The target was a bacterial YjzC family protein: MPVFQKEKTMASKPVFRPGQEAPRSGQWEQIGPRGGRTGNERTVTRGEPLPPTPRPGMGYILVDPTKHGGRSK

The starting binder was a nanobody: QVQLQESGGGLVQPGGSLRLSCAASGLTISDYWASWYRQAPGKERELVATTLDKYNITQYADSVKGRFTISRDNAKNTVSLQMNSLKPEDTAVYYCNLLLATYDYYENYWGQGTQVTVSS

Here is the predicted structure of the unmutated complex.
């Protein structure tokens, strides 16, 4: 019985670590060790582990689980 | 206690081959992402190759595709990196890495590194 609530927290999106299983399918952006956006995205399926990052200390954020644009890619 | 012991580094001529090995104790490697990273002087440590048996995943950096092969031997609890057609650009300290993350738990182990030098 969860109720969707549109609460804007003051924190940024949750950061996931490499190796964690993706809780949702979608585009996952690799972010730097200090939270900097890289724009590099990987498609990861729900339940698959997020792969090791190109550099140690990077993480992942989910950028658009529903965004498919209505065109290719 | 967990220990990772890298071996197999050394000096090699361009075009040569080396096989790196990482022996793990204190854990069972089959549960982990097993990776090799490298760090050249003045550069950040970078991912070279990674593999995860459970999902049959293997990935390589573009700079090493076709030349390097990561493998595991679960009976010996080791992960290896076969490096063929070596180039001076491959000169670096190579590190073994084992990564396991769950919702409640995070393990990220590094070896001490082994030097690979490709002289040109």
């Amino acid at each position: 019985m969860p109720v969707f609530q549109k609460e804007k927290t003051m924190a940024s999106k949750p950061v996931f670590r490499p190796g964690q299983e993706a809780p949702r399918s979608g585009q996952w952006e690799q972010i730097g060790p200090r939270g900097g956006r890289t724009g590099n995205e990987r498609t990861v399926t729900r339940g698959e582990p997020l792969p090791p990052t190109p550099r140690p200390g990077m993480g992942y954020i989910l950028v658009d689980p529903t965004k498919h644009g209505g065109r290719s890619k | 206690q967990v220990q990772l012991q890298e071996s197999g580094g050394g000096l090699v001529q361009p075009g040569g081959s080396l096989r790196l090995s990482c022996a793990a104790s204190g854990l069972t490697i089959s549960d982990y992402w097993a990776s090799w990273y490298r760090q050249a002087p003045g550069k950040e440590r970078e991912l070279v190759a990674t593999t995860l048996d459970k999902y049959n995943i293997t990935q390589y950096a573009d700079s090493v595709k076709g030349r390097f092969t990561i493998s595991r031997d679960n009976a010996k609890n080791t992960v290896s990196l076969q490096m063929n057609s070596l180039k001076p650009e491959d000169t670096a300290v190579y590190y073994c890495n084992l990564l396991l993350a769950t919702y409640d738990y995070y393990e990220n182990y590094w070896g001490q590194g082994t030097q690979v030098t490709v002289s040109s």

The site centred on a proline-rich stretch of the target, from Gly47 to Pro56. The binder's Trp33, in CDR1, lay across target Pro49 to Pro52, while its CDR2 residues Thr50, Leu52 and Tyr55 lined the same stretch. Binder framework residues Tyr37, Glu44, Arg45, Leu47 and Trp110 covered target Pro52 to Pro56, and CDR3 reached a second target segment, Arg17 to Gln20.

Numbering is sequential along each chain rather than by an antibody scheme, and residues below belong to the binder unless marked as the target's. All structures were computer models, and the effects on binding were predicted from them rather than measured. Each trial was compared with the baseline, the best design up to that point.

Trial 1 combined S35Y, Y55R and Y106M and was predicted to impair binding. Tyr55 had hydrogen-bonded to the backbone of target Gly47 and rested against target Glu48 and Pro49, while Tyr106 had leaned on target Arg17. Ser35 had only grazed target Pro52, where a tyrosine may have been too bulky. The variant could not be placed reliably, leaving its contacts unknown.

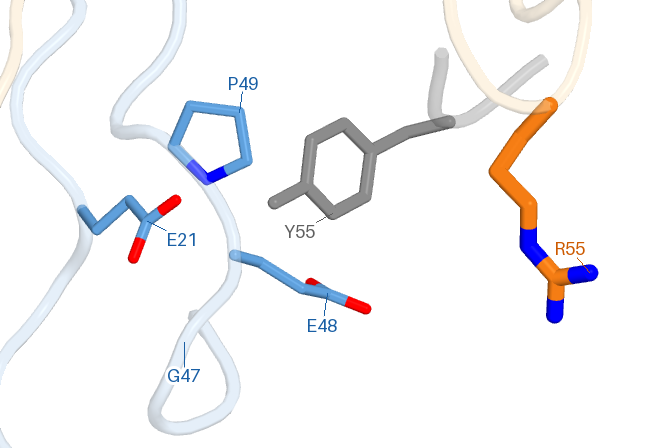
Y55R is overlaid on the earlier pose, with the old side chain gray, the new one orange, and target Glu21, Gly47, Glu48 and Pro49 blue. Dashes in these pictures mark polar contacts in a single prediction; the text counts only contacts that most of the models share.

In trial 2, L52F, Y55W and A101W together impaired predicted binding. Each enlarged a side chain already touching the target: Leu52 and Tyr55 at target Pro49, and Ala101 at target Gly19 and Gln20. Crowding was a plausible cause, though there was no dependable model of the complex to check it against.

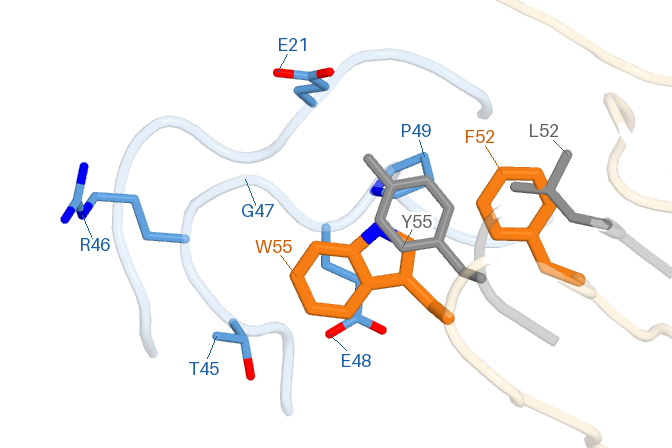
Y55W and L52F are shown near target Arg46, Gly47, Glu48 and Pro49.

Trial 3 introduced A101G and D104Y, which were predicted to improve binding and entered the baseline. Where Ala101 had pressed against target Gly19 and Gln20, Gly101 formed a backbone-to-backbone hydrogen bond with target Gly19. Removing the methyl group may have let the loop settle closer. Trp33 also gained a hydrogen bond to the backbone of target Leu50. Position 104 had no lasting contact before or after, but an effect of losing its negative charge could not be excluded.

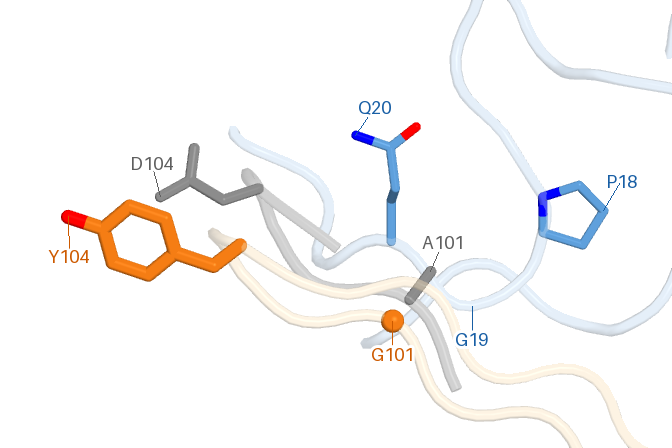
A101G and D104Y appear with target Pro18, Gly19 and Gln20.

W33V, G101S and Y106D, in trial 4, were predicted to impair binding severely. No reliable pose emerged, so only the old contacts offered clues. Valine probably could not cover the proline rings as the broad indole of Trp33 had, and its side chain cannot donate a hydrogen bond. Any attraction between Asp106 and target Arg17 was apparently insufficient to compensate.

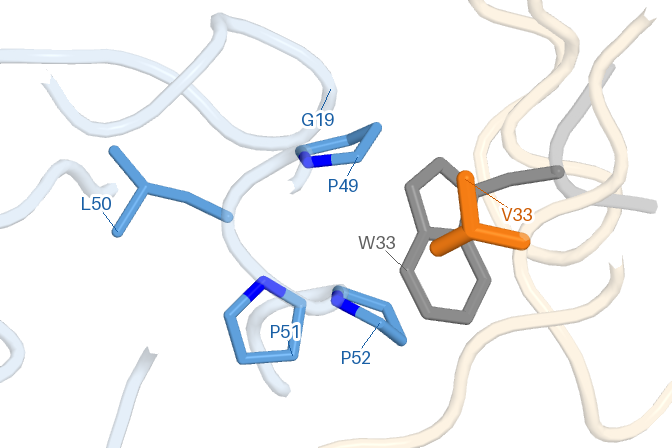
W33V is shown beside target Pro49, Leu50, Pro51 and Pro52.

Trial 5 made I57R, G101L and Y106M, and the prediction was impaired binding. Arg57 formed a salt bridge with target Glu48, which Ile57 had hardly reached. However, Leu101 traded the backbone hydrogen bond for packing against target Gly19 and Gln20, and Met106 only brushed target Arg17. Tyr37, Arg45 and Trp110 all lost contact with target Pro56. These scattered losses seemed to outweigh the new charge pair.

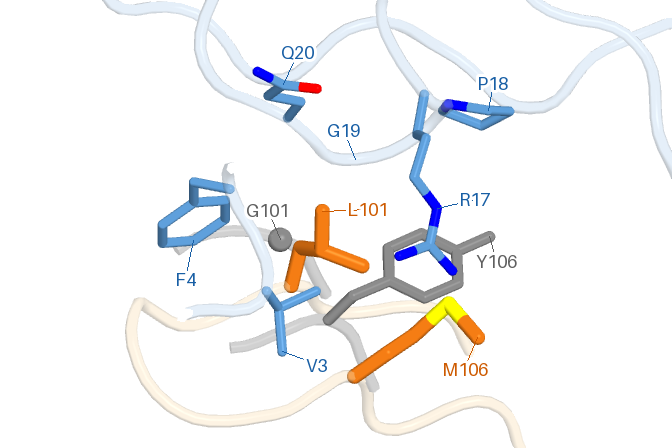
G101L and Y106M are drawn with target Arg17 through Gln20.

Trial 6 brought T102R, Y103R and Y106H, improving predicted binding, and all were kept. His106 retained the tyrosine's contact with target Arg17 and added a hydrogen bond to it, a role suited to a neutral imidazole ring, which has a free acceptor nitrogen. Positions 102 and 103 made no persistent contact before or after. The histidine thus supplied the visible change, although its contribution was not isolated.

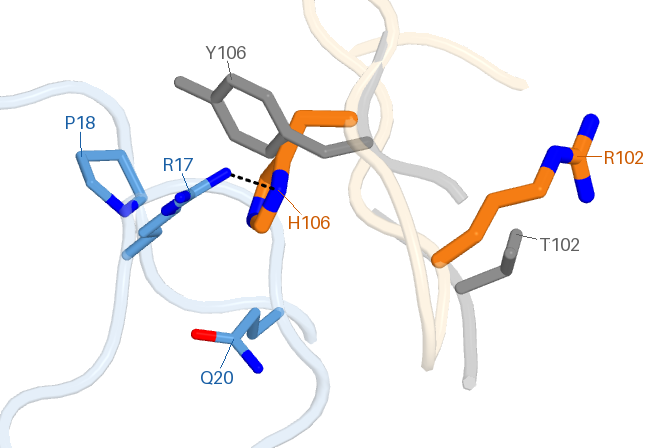
Y106H and T102R appear alongside target Arg17, Pro18 and Gln20.

The pairing of A34V and L52I in trial 7 was predicted to impair binding. Leu52 had sat against target Pro49, whereas Ile52 scarcely met it. Isoleucine branches closer to the backbone, which may have shortened its reach in this setting. Neither residue at position 34 engaged the target steadily.

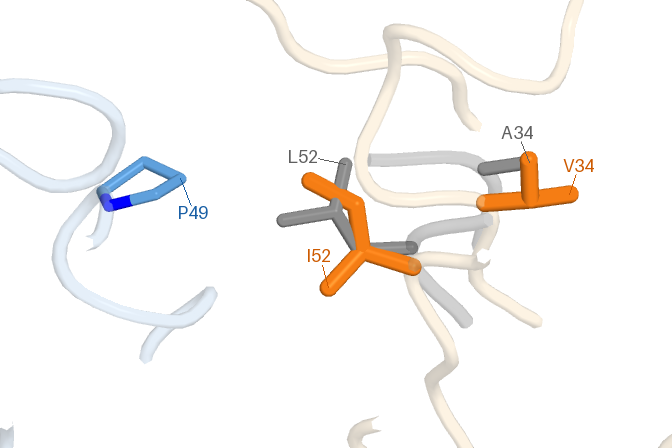
L52I and A34V are shown with target Pro49.

Trial 8 tested W33Y, Y55R and I57V, which impaired binding in the model. Tyr33 kept the proline contacts and hydrogen-bonded to the backbone of target Pro49, but no longer reached target Leu50. Arg55 made a salt bridge with target Glu48 while giving up the tyrosine's contacts with target Gly47 and Pro49. Val57 had no steady partner, and Thr50 and Leu52 came away from their target prolines. As in trial 5, pairing with target Glu48 did not appear to repay lost packing.

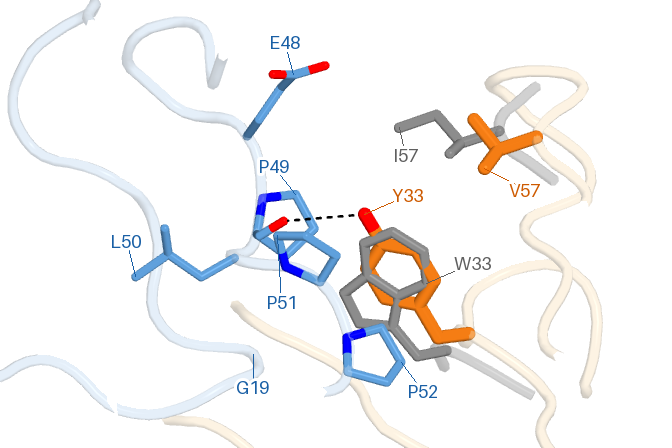
W33Y and I57V are drawn with target Glu48 through Pro52.

With L52N, L100Y and H106Y, trial 9 was also predicted to impair binding. Polar Asn52 made only glancing contact with the nonpolar ring of target Pro49, and Tyr100, like the leucine, found no lasting partner. Restoring Tyr106 removed the hydrogen bond to target Arg17. Trp33 and Tyr55 lost their hydrogen bonds to the target backbone too, suggesting a wider loosening.

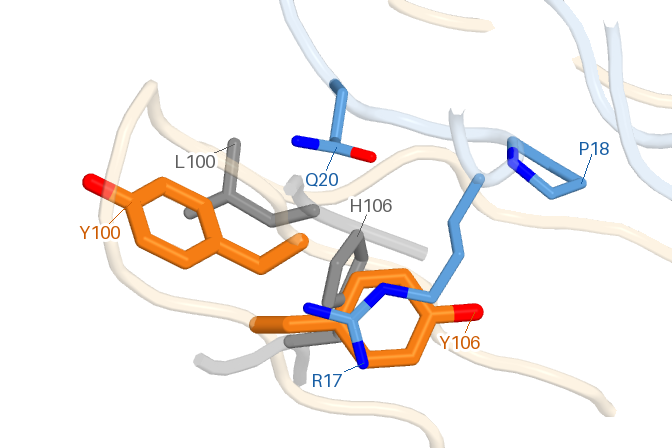
H106Y and L100Y appear with target Arg17, Pro18 and Gln20.

Trial 10 combined T50D, L99F and G101V and greatly impaired predicted binding. Thr50 and Leu99 had both touched target Pro52, with Leu99 also against target Pro18 and Gly19. A charge beside a proline ring, or extra bulk where Gly101 had bonded to the target backbone, could each have been costly. The variant's placement was too uncertain to distinguish these possibilities.

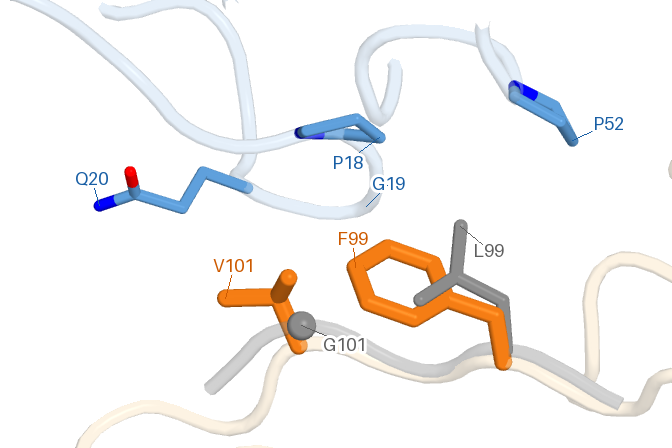
L99F and G101V are overlaid on the earlier pose near target Pro18, Gly19, Gln20 and Pro52.

In trial 11, D31N, T50G and N108D were predicted to improve binding, giving a new baseline. Gly50 gave up the threonine's contact with target Pro52, but Gln59 now met that ring, perhaps using the vacated room. Asn31 lightly touched target Pro49, and position 108 remained without steady contact. Trp33 left target Leu50 and hydrogen-bonded to the backbone of target Pro49.

In this baseline, Gln59 also hydrogen-bonded to target Arg42, and CDR3 sat differently. The backbone of Arg102 bonded to that of target Glu21, and the backbone of Arg103 to target Gln20, while Gly101 and His106 no longer showed their earlier hydrogen bonds. No single substitution could be credited.

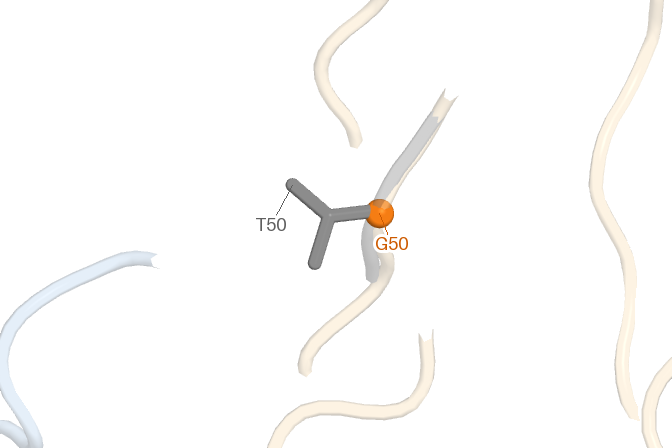
T50G is shown with the old binder laid onto the new pose and no target residue near enough to draw.

Trial 12 paired L52I with L100K, and predicted binding was impaired. Ile52 maintained contact with target Pro49, Lys100 just reached target Gly19, and Gly101 recovered its backbone hydrogen bond. The cost may have lain elsewhere, since Trp33 stopped packing against target Pro49 and Gln59 slipped off target Pro52.

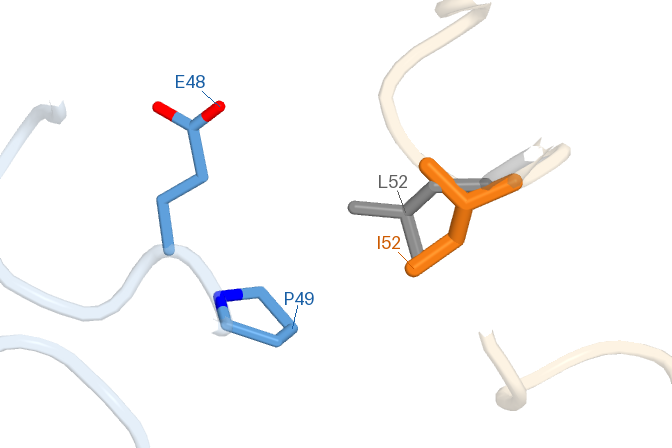
L52I is drawn beside target Glu48 and Pro49.

R102S, R103Y and H106Y made up trial 13 and were predicted to impair binding sharply. Ser102 and Tyr103 only skimmed target Gln20, without the arginines' backbone hydrogen bonds. Tyr106 stayed against target Arg17 but lacked the histidine's contact with target Gln20, and Gln59 again left target Pro52. Because the lost bonds came from the main chain, the arginine side chains may have mattered by shaping the loop.

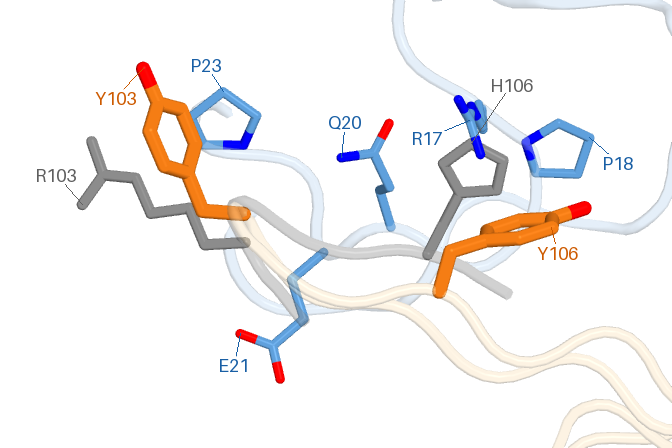
H106Y and R103Y are shown with target Arg17, Pro18, Gln20 and Glu21.

Trial 14 introduced N31I, W33F and Q59F, with a large predicted impairment of binding. Phenylalanine has neither the indole NH that Trp33 had offered to target Pro49 nor the amide with which Gln59 could bond to target Arg42. Losing these polar groups was a reasonable explanation, but the new complex could not be modelled with confidence.

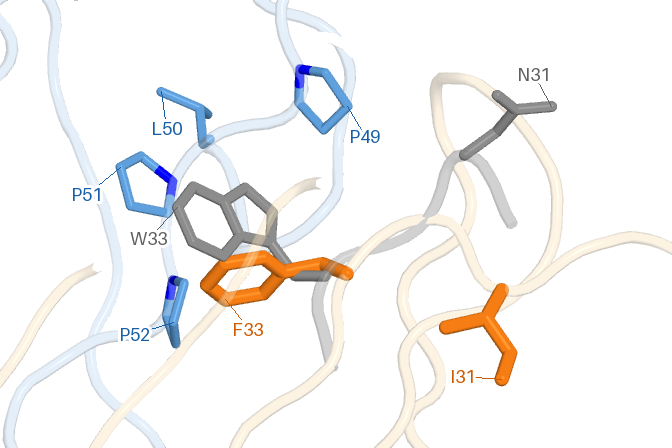
W33F and N31I are overlaid on the earlier pose beside target Pro49 through Pro52.

For trial 15, W33V and Q59E were predicted to impair binding heavily. Of the tryptophan's partners, Val33 retained only target Pro52. The binder shifted, with Leu99 leaving target Gly19 and Pro52 and His106 leaving target Arg17. Glu59 kept its proline contact and formed a salt bridge with target Arg42, so the missing indole seemed the likelier cause.

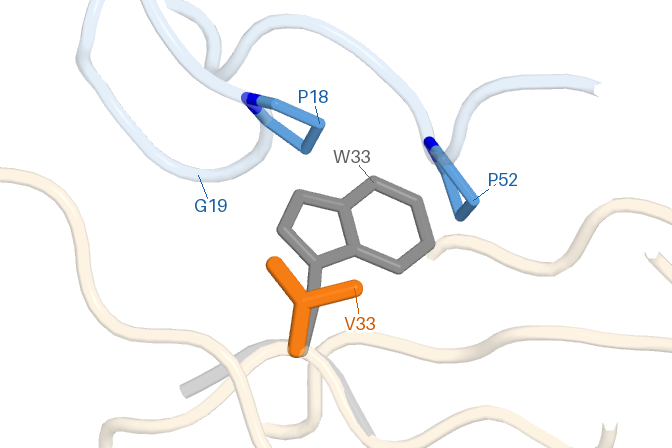
W33V appears near target Pro18, Gly19 and Pro52, with the old binder laid onto the new pose.

Trial 16, comprising W33M, R102H and R103H, strongly impaired modelled binding. Flexible Met33 touched target Pro18 and Pro52 but lost target Pro49 and Pro51, and the binder again moved. His102 grazed target Gln20 and His103 lay against target Phe16, neither preserving its backbone hydrogen bond. Both parts of the site were disturbed, so either could have accounted for the result.

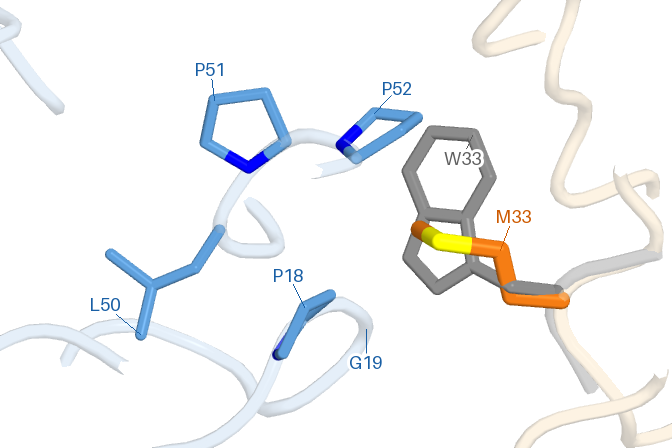
W33M is shown with target Pro18, Gly19 and Leu50 through Pro52, the old binder laid onto the new pose.

In trial 17, R102G and H106Y were predicted to impair binding by a wide margin. Gly102 lost the backbone pairing with target Glu21, perhaps because glycine left the loop too mobile, and Gln59 lost target Pro52. Tyr106 remained against target Arg17 and added a hydrogen bond to the backbone of target Pro18, but neither this nor the retained Arg103 was enough.

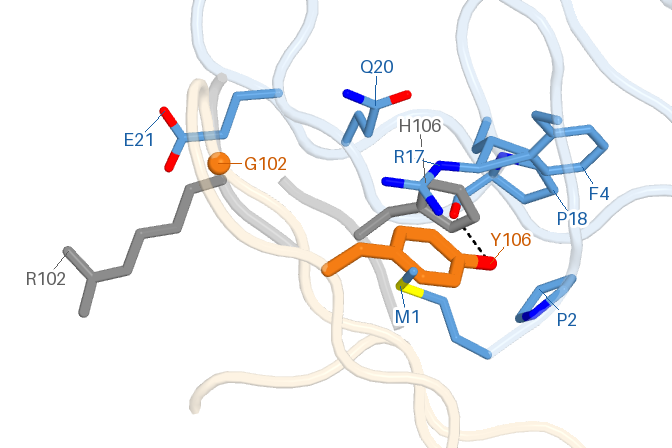
H106Y and R102G are drawn with target Arg17, Pro18, Gln20 and Glu21.

Trial 18 combined A34V, L52I and D53E, which improved predicted binding and were carried forward. Ile52 held the leucine's contact with target Pro49, and Ser35 settled against target Pro52. Positions 34 and 53 had no stable contacts before or after, so the contacts explained little. A34V and L52I had fared worse in trial 7, suggesting that D53E or the substitutions from trial 11 made the difference.

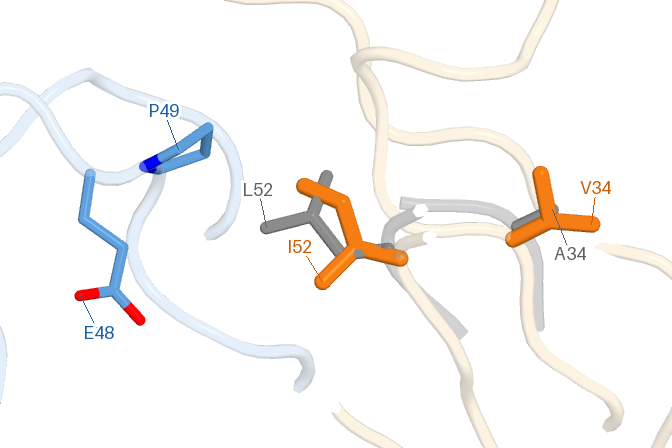
L52I and A34V appear with target Glu48 and Pro49.

Trial 19 made R102S, R103Y and H106E and was predicted to impair binding greatly. The backbone hydrogen bonds to target Glu21 and Gln20 disappeared, as in trial 13. Glu106 might have paired with target Arg17, yet made no sustained contact. Replacing Arg103 removed a positive charge close to target Arg46, but any relief from repulsion was apparently outweighed.

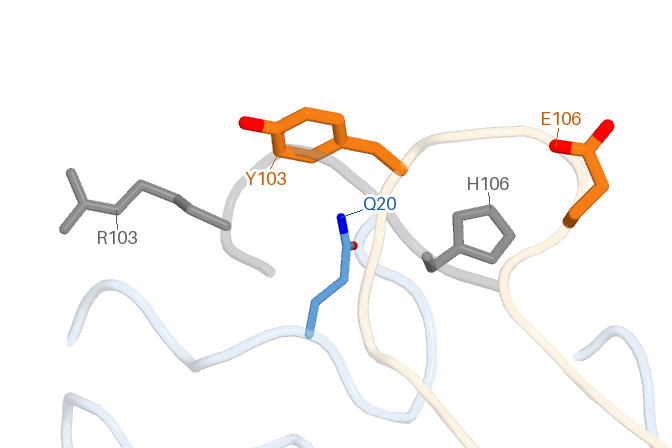
H106E and R103Y are shown with target Gln20, the old binder laid onto the new pose.

The best design was therefore that of trial 18, with predicted binding far better than at the start. It carried D31N, A34V, T50G, L52I, D53E, A101G, T102R, Y103R, D104Y, Y106H and N108D, and its interface was modelled with confidence.

Its sequence was: QVQLQESGGGLVQPGGSLRLSCAASGLTISNYWVSWYRQAPGKERELVAGTIEKYNITQYADSVKGRFTISRDNAKNTVSLQMNSLKPEDTAVYYCNLLLGRRYYHEDYWGQGTQVTVSS

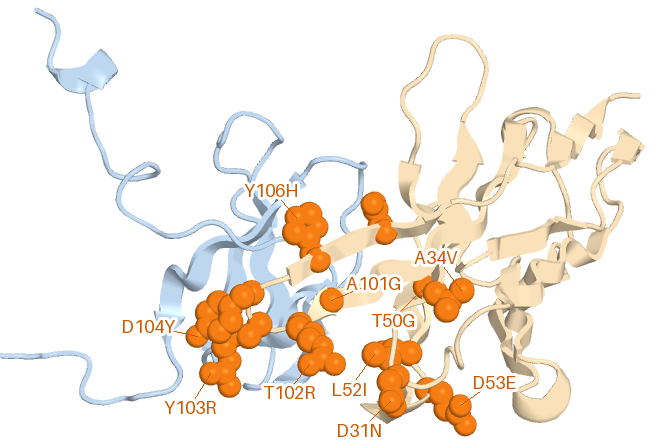
The whole final complex shows the target in pale blue, the binder in pale orange, and side chains differing from the start as orange spheres.

Against this target, the predictions favored broad nonpolar cover of the prolines, secured by hydrogen bonds to the backbone. Trp33 provided both, and every variant replacing it fared worse, though always alongside other substitutions. Around it, the favored designs had leucine or isoleucine at 52, depending on context, and Tyr55 against target Pro49. Small residues at 35 and 50 accompanied Gln59, which spanned target Pro52 and Arg42. The framework, never varied at these positions, held the far end: Tyr37 and Leu47 bonded to the target backbone, Glu44 paired with target Arg55, and Arg45 and Trp110 met target Pro56.

In CDR3, the predictions favored aliphatic Leu99 between the target segments, glycine at 101, arginines at 102 and 103 with their backbones bonded to target Glu21 and Gln20, and histidine at 106 against target Arg17. They disfavored combinations that shrank position 33, enlarged 99 or 101, replaced Arg102, or gained a salt bridge while surrendering contact with the target's prolines.